# Mutations in a minibinder against a HicB-like antitoxin

A tryptophan, lying next to a glutamate on a strand, is the only aromatic residue at the binding site on this target, a bacterial protein with a HicB-like antitoxin domain. The site spans strands, loops and one face of a helix. The binder is a 94-residue minibinder.

Target sequence: MHYPIIIEWGDERTATGIQIPDIPGAVTAGDTFEEAYDAAIEIAQILLQQMETHGLDIPVPTSVSEHRGNPEFSGKGWGMLTI

Starting design: SGFKAFSLQKNEDGSINAQLILKAKNEKDLPKVIKKGIKSILKFLKRRYGLSDEDVEKLKKDIEKEVKKAELVYNEEIGAYIISFKIKEKDLKR

All structures and changes in binding described here are computed predictions, not measurements.

In the starting design, the binder's first strand pairs with the target through backbone hydrogen bonds from binder Leu8 to target Gly25 and Val27. Its first helix lies near target Glu8 and Trp9, while its second strand and a later loop meet the target helix. Each candidate adds one mutation to the template, meaning the best design so far, and is compared with it.

## R48Q

Binder Arg48, on the first helix, forms a salt bridge with target Glu8. For its replacement by glutamine, the predicted outcome is a large loss of affinity. The candidate cannot be placed reliably on the target, so its contacts are unknown. Glutamine is shorter and uncharged, which makes loss of the salt bridge a likely cause.

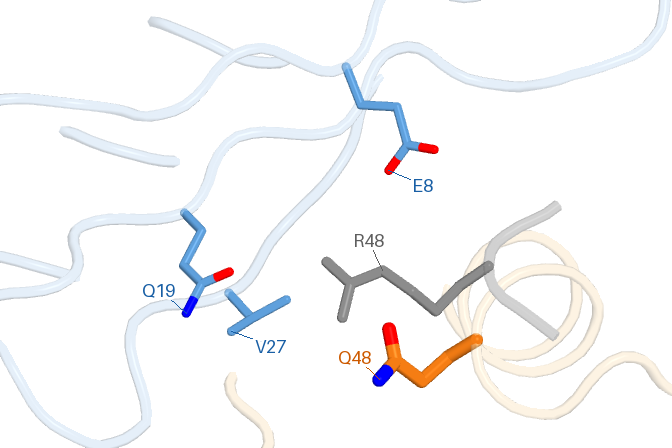
R48Q with target Glu8, Gln19 and Val27, showing the old side chain in gray, the new one in orange and target residues in blue. Throughout, dashed lines are the polar contacts of just the one model drawn; the discussion ignores those that don't recur across predictions.

## K4S

Binder Lys4, on the first strand, only grazes target Ala39 and Glu42. Introduced here, serine is a major setback for predicted binding. Ser4 makes no lasting contact, although binder Phe3 now rests against target Ala39 and Glu42, and binder Ile78 reaches target Gln49. These contacts do not explain the loss, though lysine may offer a longer-range attraction to Glu42.

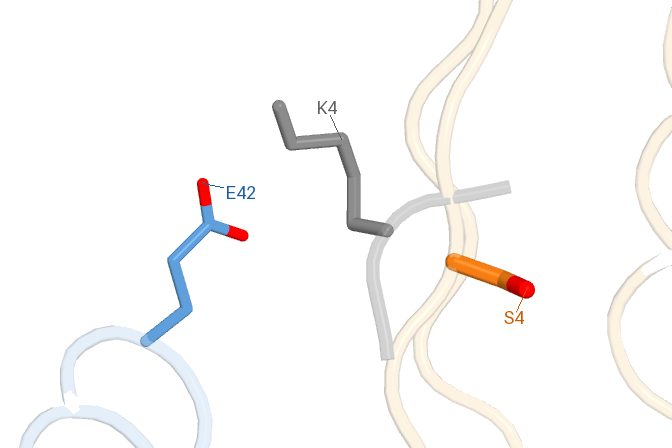
K4S beside target Glu42.

## R47K

Binder Arg47, on the first helix, hydrogen-bonds to the backbone of target Glu8 and Trp9, lies against Glu8 and Thr14, and forms a salt bridge with Glu8. The binder is altered to carry lysine here, and its modelled grip on the target tightens.

Lys47 keeps the bond to the Trp9 backbone and the contact with Thr14 but lets go of Glu8. The gain is not evident from these contacts. Possibly the slimmer side chain fits more easily beside the target loop while still supplying a positive charge. This candidate becomes the template.

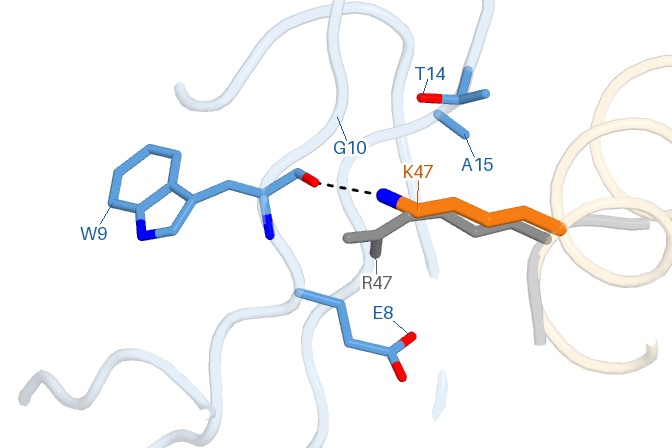
R47K with target Glu8, Trp9, Gly10, Thr14 and Ala15.

## E77K

Binder Glu77, in a loop, touches target Gln49 and hydrogen-bonds to it. Our model suggests that lysine here has little effect on recognition of the target. Lys77 still leans on Gln49, without the hydrogen bond, so neither that bond nor the negative charge seems to matter much. The template keeps Glu77.

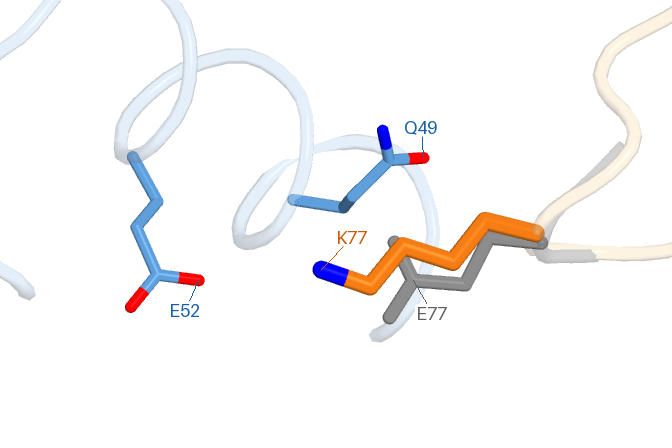
E77K near target Gln49 and Glu52.

## S40I

Binder Ser40, on the first helix, has no persistent contact with the target. For isoleucine at this position, the prediction is essentially no change in affinity. Ile40 reaches target Ala29, and binder Ile21 picks up contact with target Ile43. The added nonpolar contact apparently brings no net benefit, and the mutation is not carried forward.

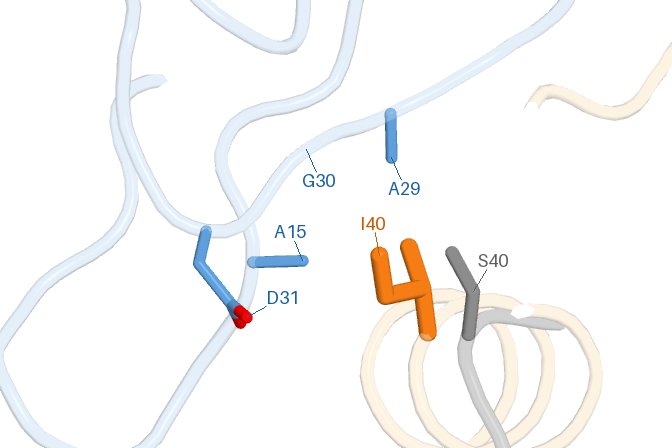
S40I with target Ala15, Ala29, Gly30 and Asp31.

## K4H

Histidine replaces binder Lys4, which brushes target Ala39 and Glu42. In this binder, the mutation is predicted to be a severe setback for binding. No dependable bound arrangement emerges. Histidine, like serine, is shorter than lysine and largely uncharged at neutral pH, so both results could reflect a need for positive charge near Glu42.

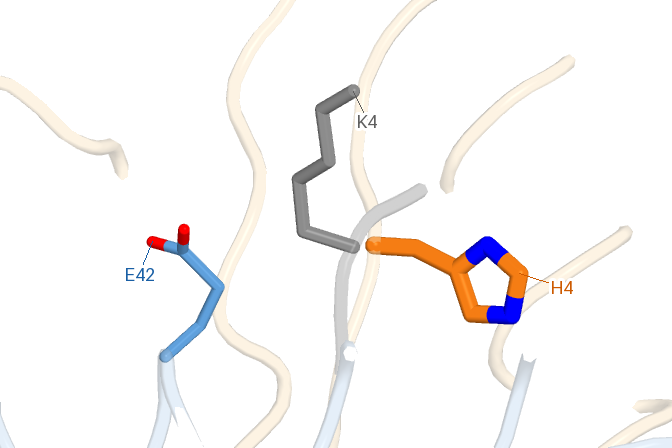
K4H beside target Glu42.

## A5S

Binder Ala5, on the first strand, sits against target Ala39. It is changed to serine, and the binder's computed grip loosens sharply. Ser5 still meets Ala39, and binder Lys4 and Ile21 gain contact with target Glu42 and Ile43, respectively. However, the hydrogen bonds from binder Gln19 to target Gln50 and from binder Asn75 to target Gln49 disappear, and binder Lys43 leaves target Thr14. A hydroxyl may be poorly accommodated in this nonpolar spot, shifting the wider interface.

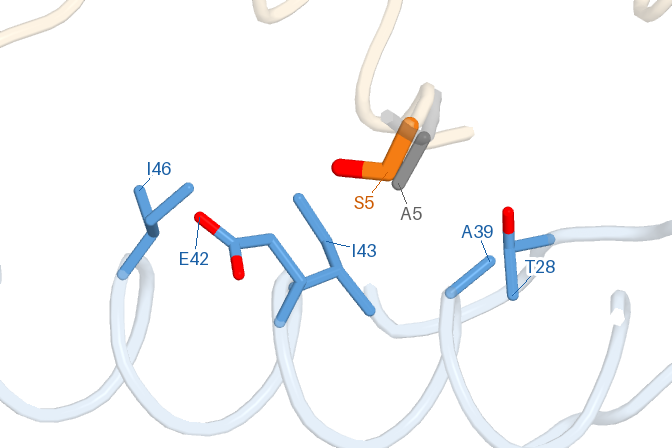
A5S with target Thr28, Ala39, Glu42, Ile43 and Ile46.

## K47E

Binder Lys47 hydrogen-bonds to the backbone of target Trp9 and rests on Thr14. Our model suggests that glutamate here greatly hinders recognition of the target. The position of the binder becomes uncertain. Unlike lysine or arginine, glutamate cannot donate a hydrogen bond to a backbone carbonyl, and it is probably repelled by target Glu8.

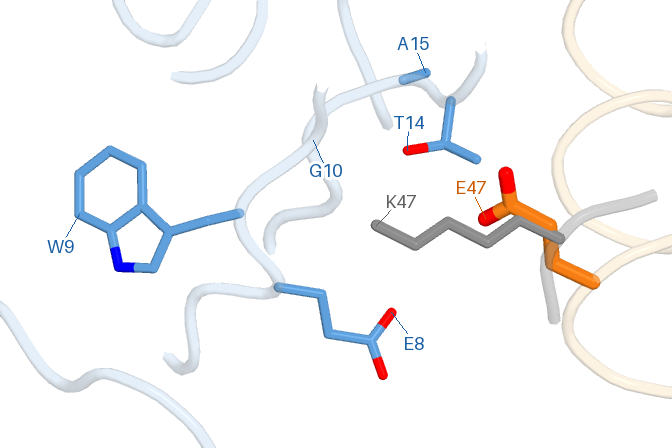
K47E with target Glu8, Trp9, Gly10, Thr14 and Ala15.

## Q19E

Binder Gln19, on the second strand, hydrogen-bonds to target Gln50. With glutamate in its place, the predicted outcome is a steep drop in affinity. Glu19 has no stable target partner, and binder Asn75 loses its bond to target Gln49. Elsewhere, binder Ala5 and Ile21 meet target Ile43, and binder Ser7 bonds to the backbone of target Gly25. Since glutamate and glutamine have nearly the same shape, the likely cause is the added charge or the missing amide donor.

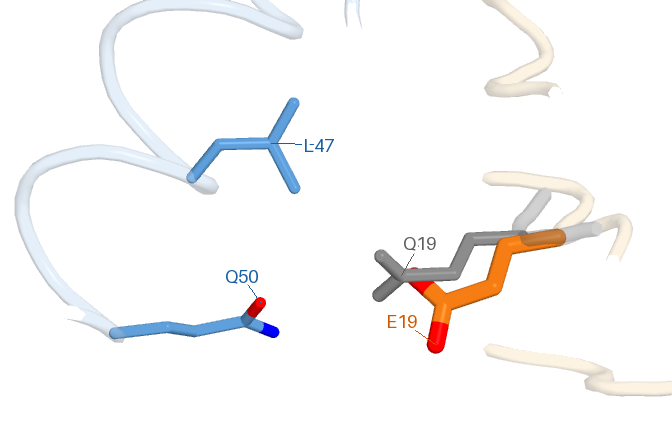
Q19E near target Leu47 and Gln50.

## F6V

Binder Phe6, on the first strand, lies against target Thr28 and Ala29, and its backbone hydrogen-bonds to Thr28. Introduced here, valine is a large setback for modelled binding. The candidate yields no trustworthy complex. Valine generally suits strands, so the problem is more likely the loss of the large ring, which may support both the interface and the binder's own fold.

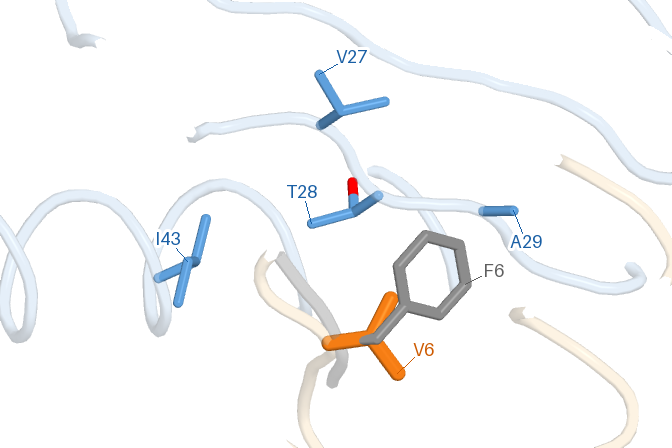
F6V with target Val27, Thr28, Ala29 and Ile43.

## E77I

Binder Glu77, the loop residue hydrogen-bonded to target Gln49, is changed to isoleucine. The binder's predicted grip stays much as it was. Ile77 touches Gln49 without bonding to it, which suggests that this position does not need a polar side chain. The template is unchanged.

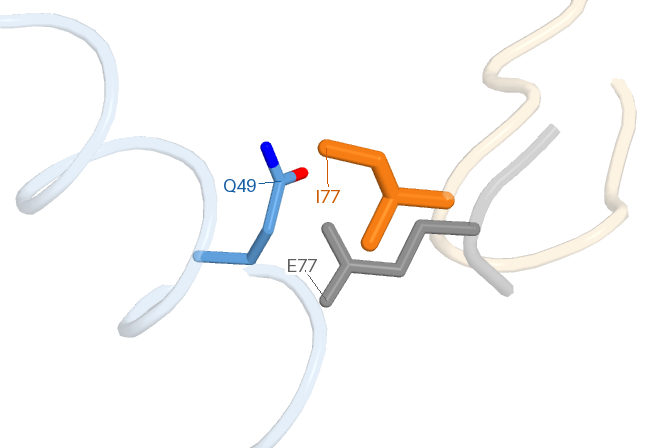
E77I beside target Gln49.

## E77H

Histidine takes the place of binder Glu77, which contacts and hydrogen-bonds to target Gln49. Our model suggests that recognition of the target is hardly affected. His77 keeps the contact and loses the bond, as lysine and isoleucine do. The position appears tolerant of very different chemistry, and Glu77 stays.

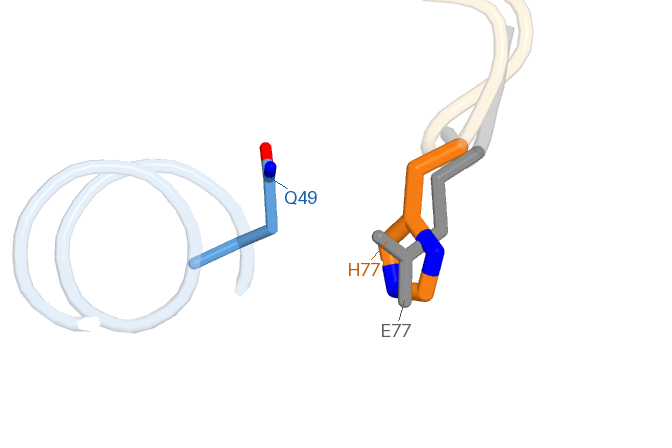
E77H beside target Gln49.

## A5M

Binder Ala5, in contact with target Ala39, is mutated to methionine. The predicted outcome is a large loss of affinity. No reliable binding mode is found. Methionine is nonpolar but probably too long for the space against the target helix. Together with A5S, this points to a snug site that wants a side chain both small and nonpolar.

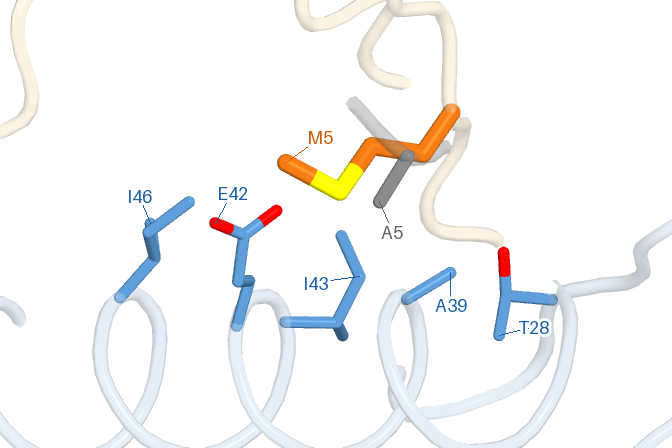
A5M with target Thr28, Ala39, Glu42, Ile43 and Ile46.

## I78F

Binder Ile78, in a loop, rests on target Ile46. Introduced here, phenylalanine is an improvement for predicted binding. Phe78 retains Ile46 and also reaches target Gln45 and Gln49. The broad ring likely covers more of the helix face, shielding the nonpolar isoleucine and lying along the neighbouring glutamine side chains. This candidate, carrying R47K and I78F, becomes the template.

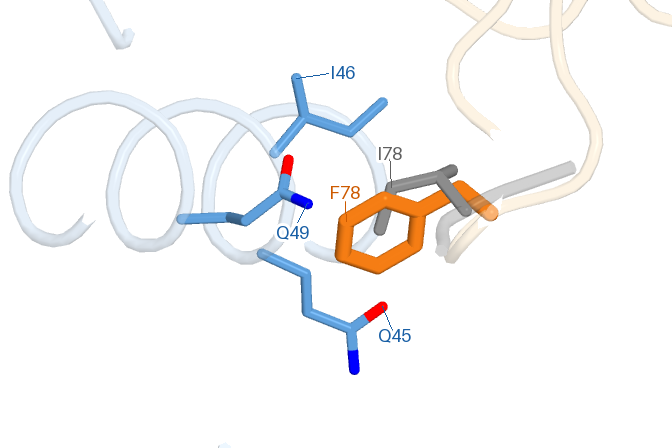
I78F with target Gln45, Ile46 and Gln49.

## F44Y

Binder Phe44, on the first helix, covers target Gly17, Val27 and Ala29. It is altered to tyrosine, and the modelled grip remains about the same. Tyr44 keeps Val27 and Ala29, loses Gly17 and hydrogen-bonds to target Glu8, while binder Arg48 loses its salt bridge to that glutamate. Glu8 seems to trade one partner for another with no net gain. The template keeps Phe44.

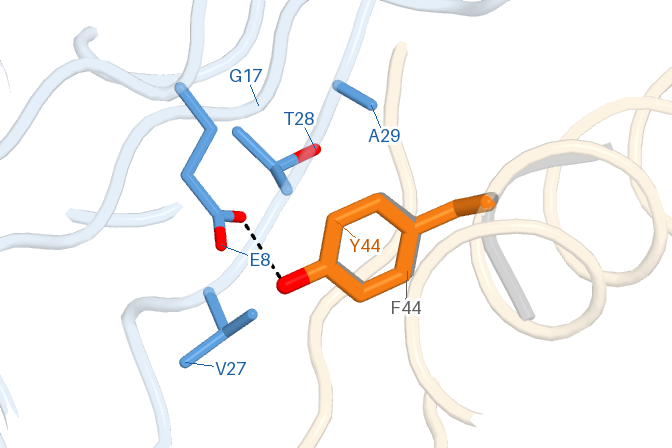
F44Y with target Glu8, Gly17, Val27, Thr28 and Ala29.

## F44L

Leucine replaces binder Phe44 over target Gly17, Val27 and Ala29. Our model suggests that this hinders recognition of the target. Leu44 reaches only Ala29. These small target residues probably form a shallow surface that a phenylalanine or tyrosine ring covers better than leucine can.

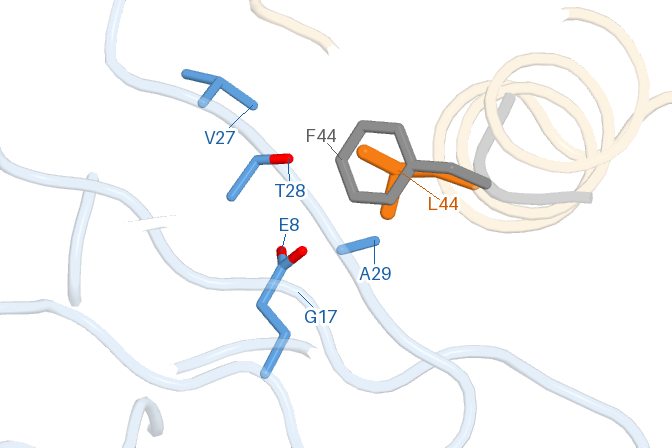
F44L with target Glu8, Gly17, Val27, Thr28 and Ala29.

## K43M

Binder Lys43, on the first helix, lies along target Thr14 and Ala15 and forms a salt bridge with Asp31. For methionine here, the predicted outcome is a large fall in affinity. Met43 makes no sustained contact, and binder Lys47 loses the hydrogen bond it makes to the backbone of target Ala15 in the template. Binder Phe6 and Ile21 gain contact with target Val27 and Ile43, respectively. Methionine has similar length but no charge, so the salt bridge probably holds this part of the binder helix in place. The mutation is not kept.

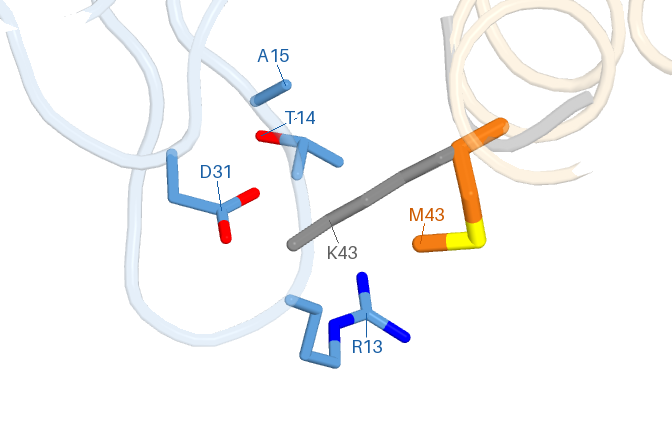
K43M with target Arg13, Thr14, Ala15 and Asp31.

## The design with R47K and I78F

The best design overall carries R47K and I78F. It is predicted to bind far better than the starting design, and its interface is modelled with confidence.

Final sequence: SGFKAFSLQKNEDGSINAQLILKAKNEKDLPKVIKKGIKSILKFLKKRYGLSDEDVEKLKKDIEKEVKKAELVYNEEFGAYIISFKIKEKDLKR

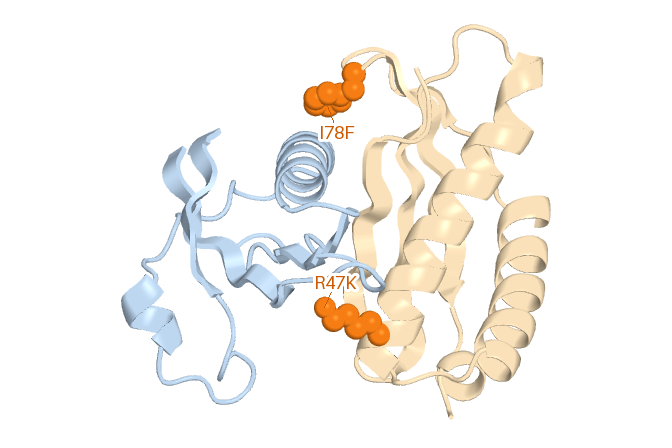
The whole final complex, with the target in pale blue, the binder in pale orange and the side chains changed by R47K and I78F as orange spheres.

## What this target wants from a binder

The predictions favor a binder strand that pairs with the target backbone through Leu8, with small, nonpolar Ala5 against target Ala39 and bulky Phe6 against target Thr28 and Ala29. Binder Lys4 is preferred to serine or histidine despite its slight contact.

On the binder helix, they favor an aromatic ring at position 44 over target Val27 and Ala29, surrounded by positive charges. Binder Lys43 pairs with target Asp31, binder Arg48 pairs with target Glu8, and position 47 bonds to the backbone of target Trp9, with lysine preferred to arginine.

Against the target helix, they favor the neutral amide of binder Gln19 for target Gln50 and the ring of binder Phe78 across target Gln45, Ile46 and Gln49. Binder position 77 accepts varied side chains, and position 40 accepts isoleucine, with no predicted gain. The changes to avoid are removing or reversing the positive charges, putting an acid at binder position 19, making position 5 larger or polar, and replacing the rings at positions 6 and 44 with smaller aliphatic side chains.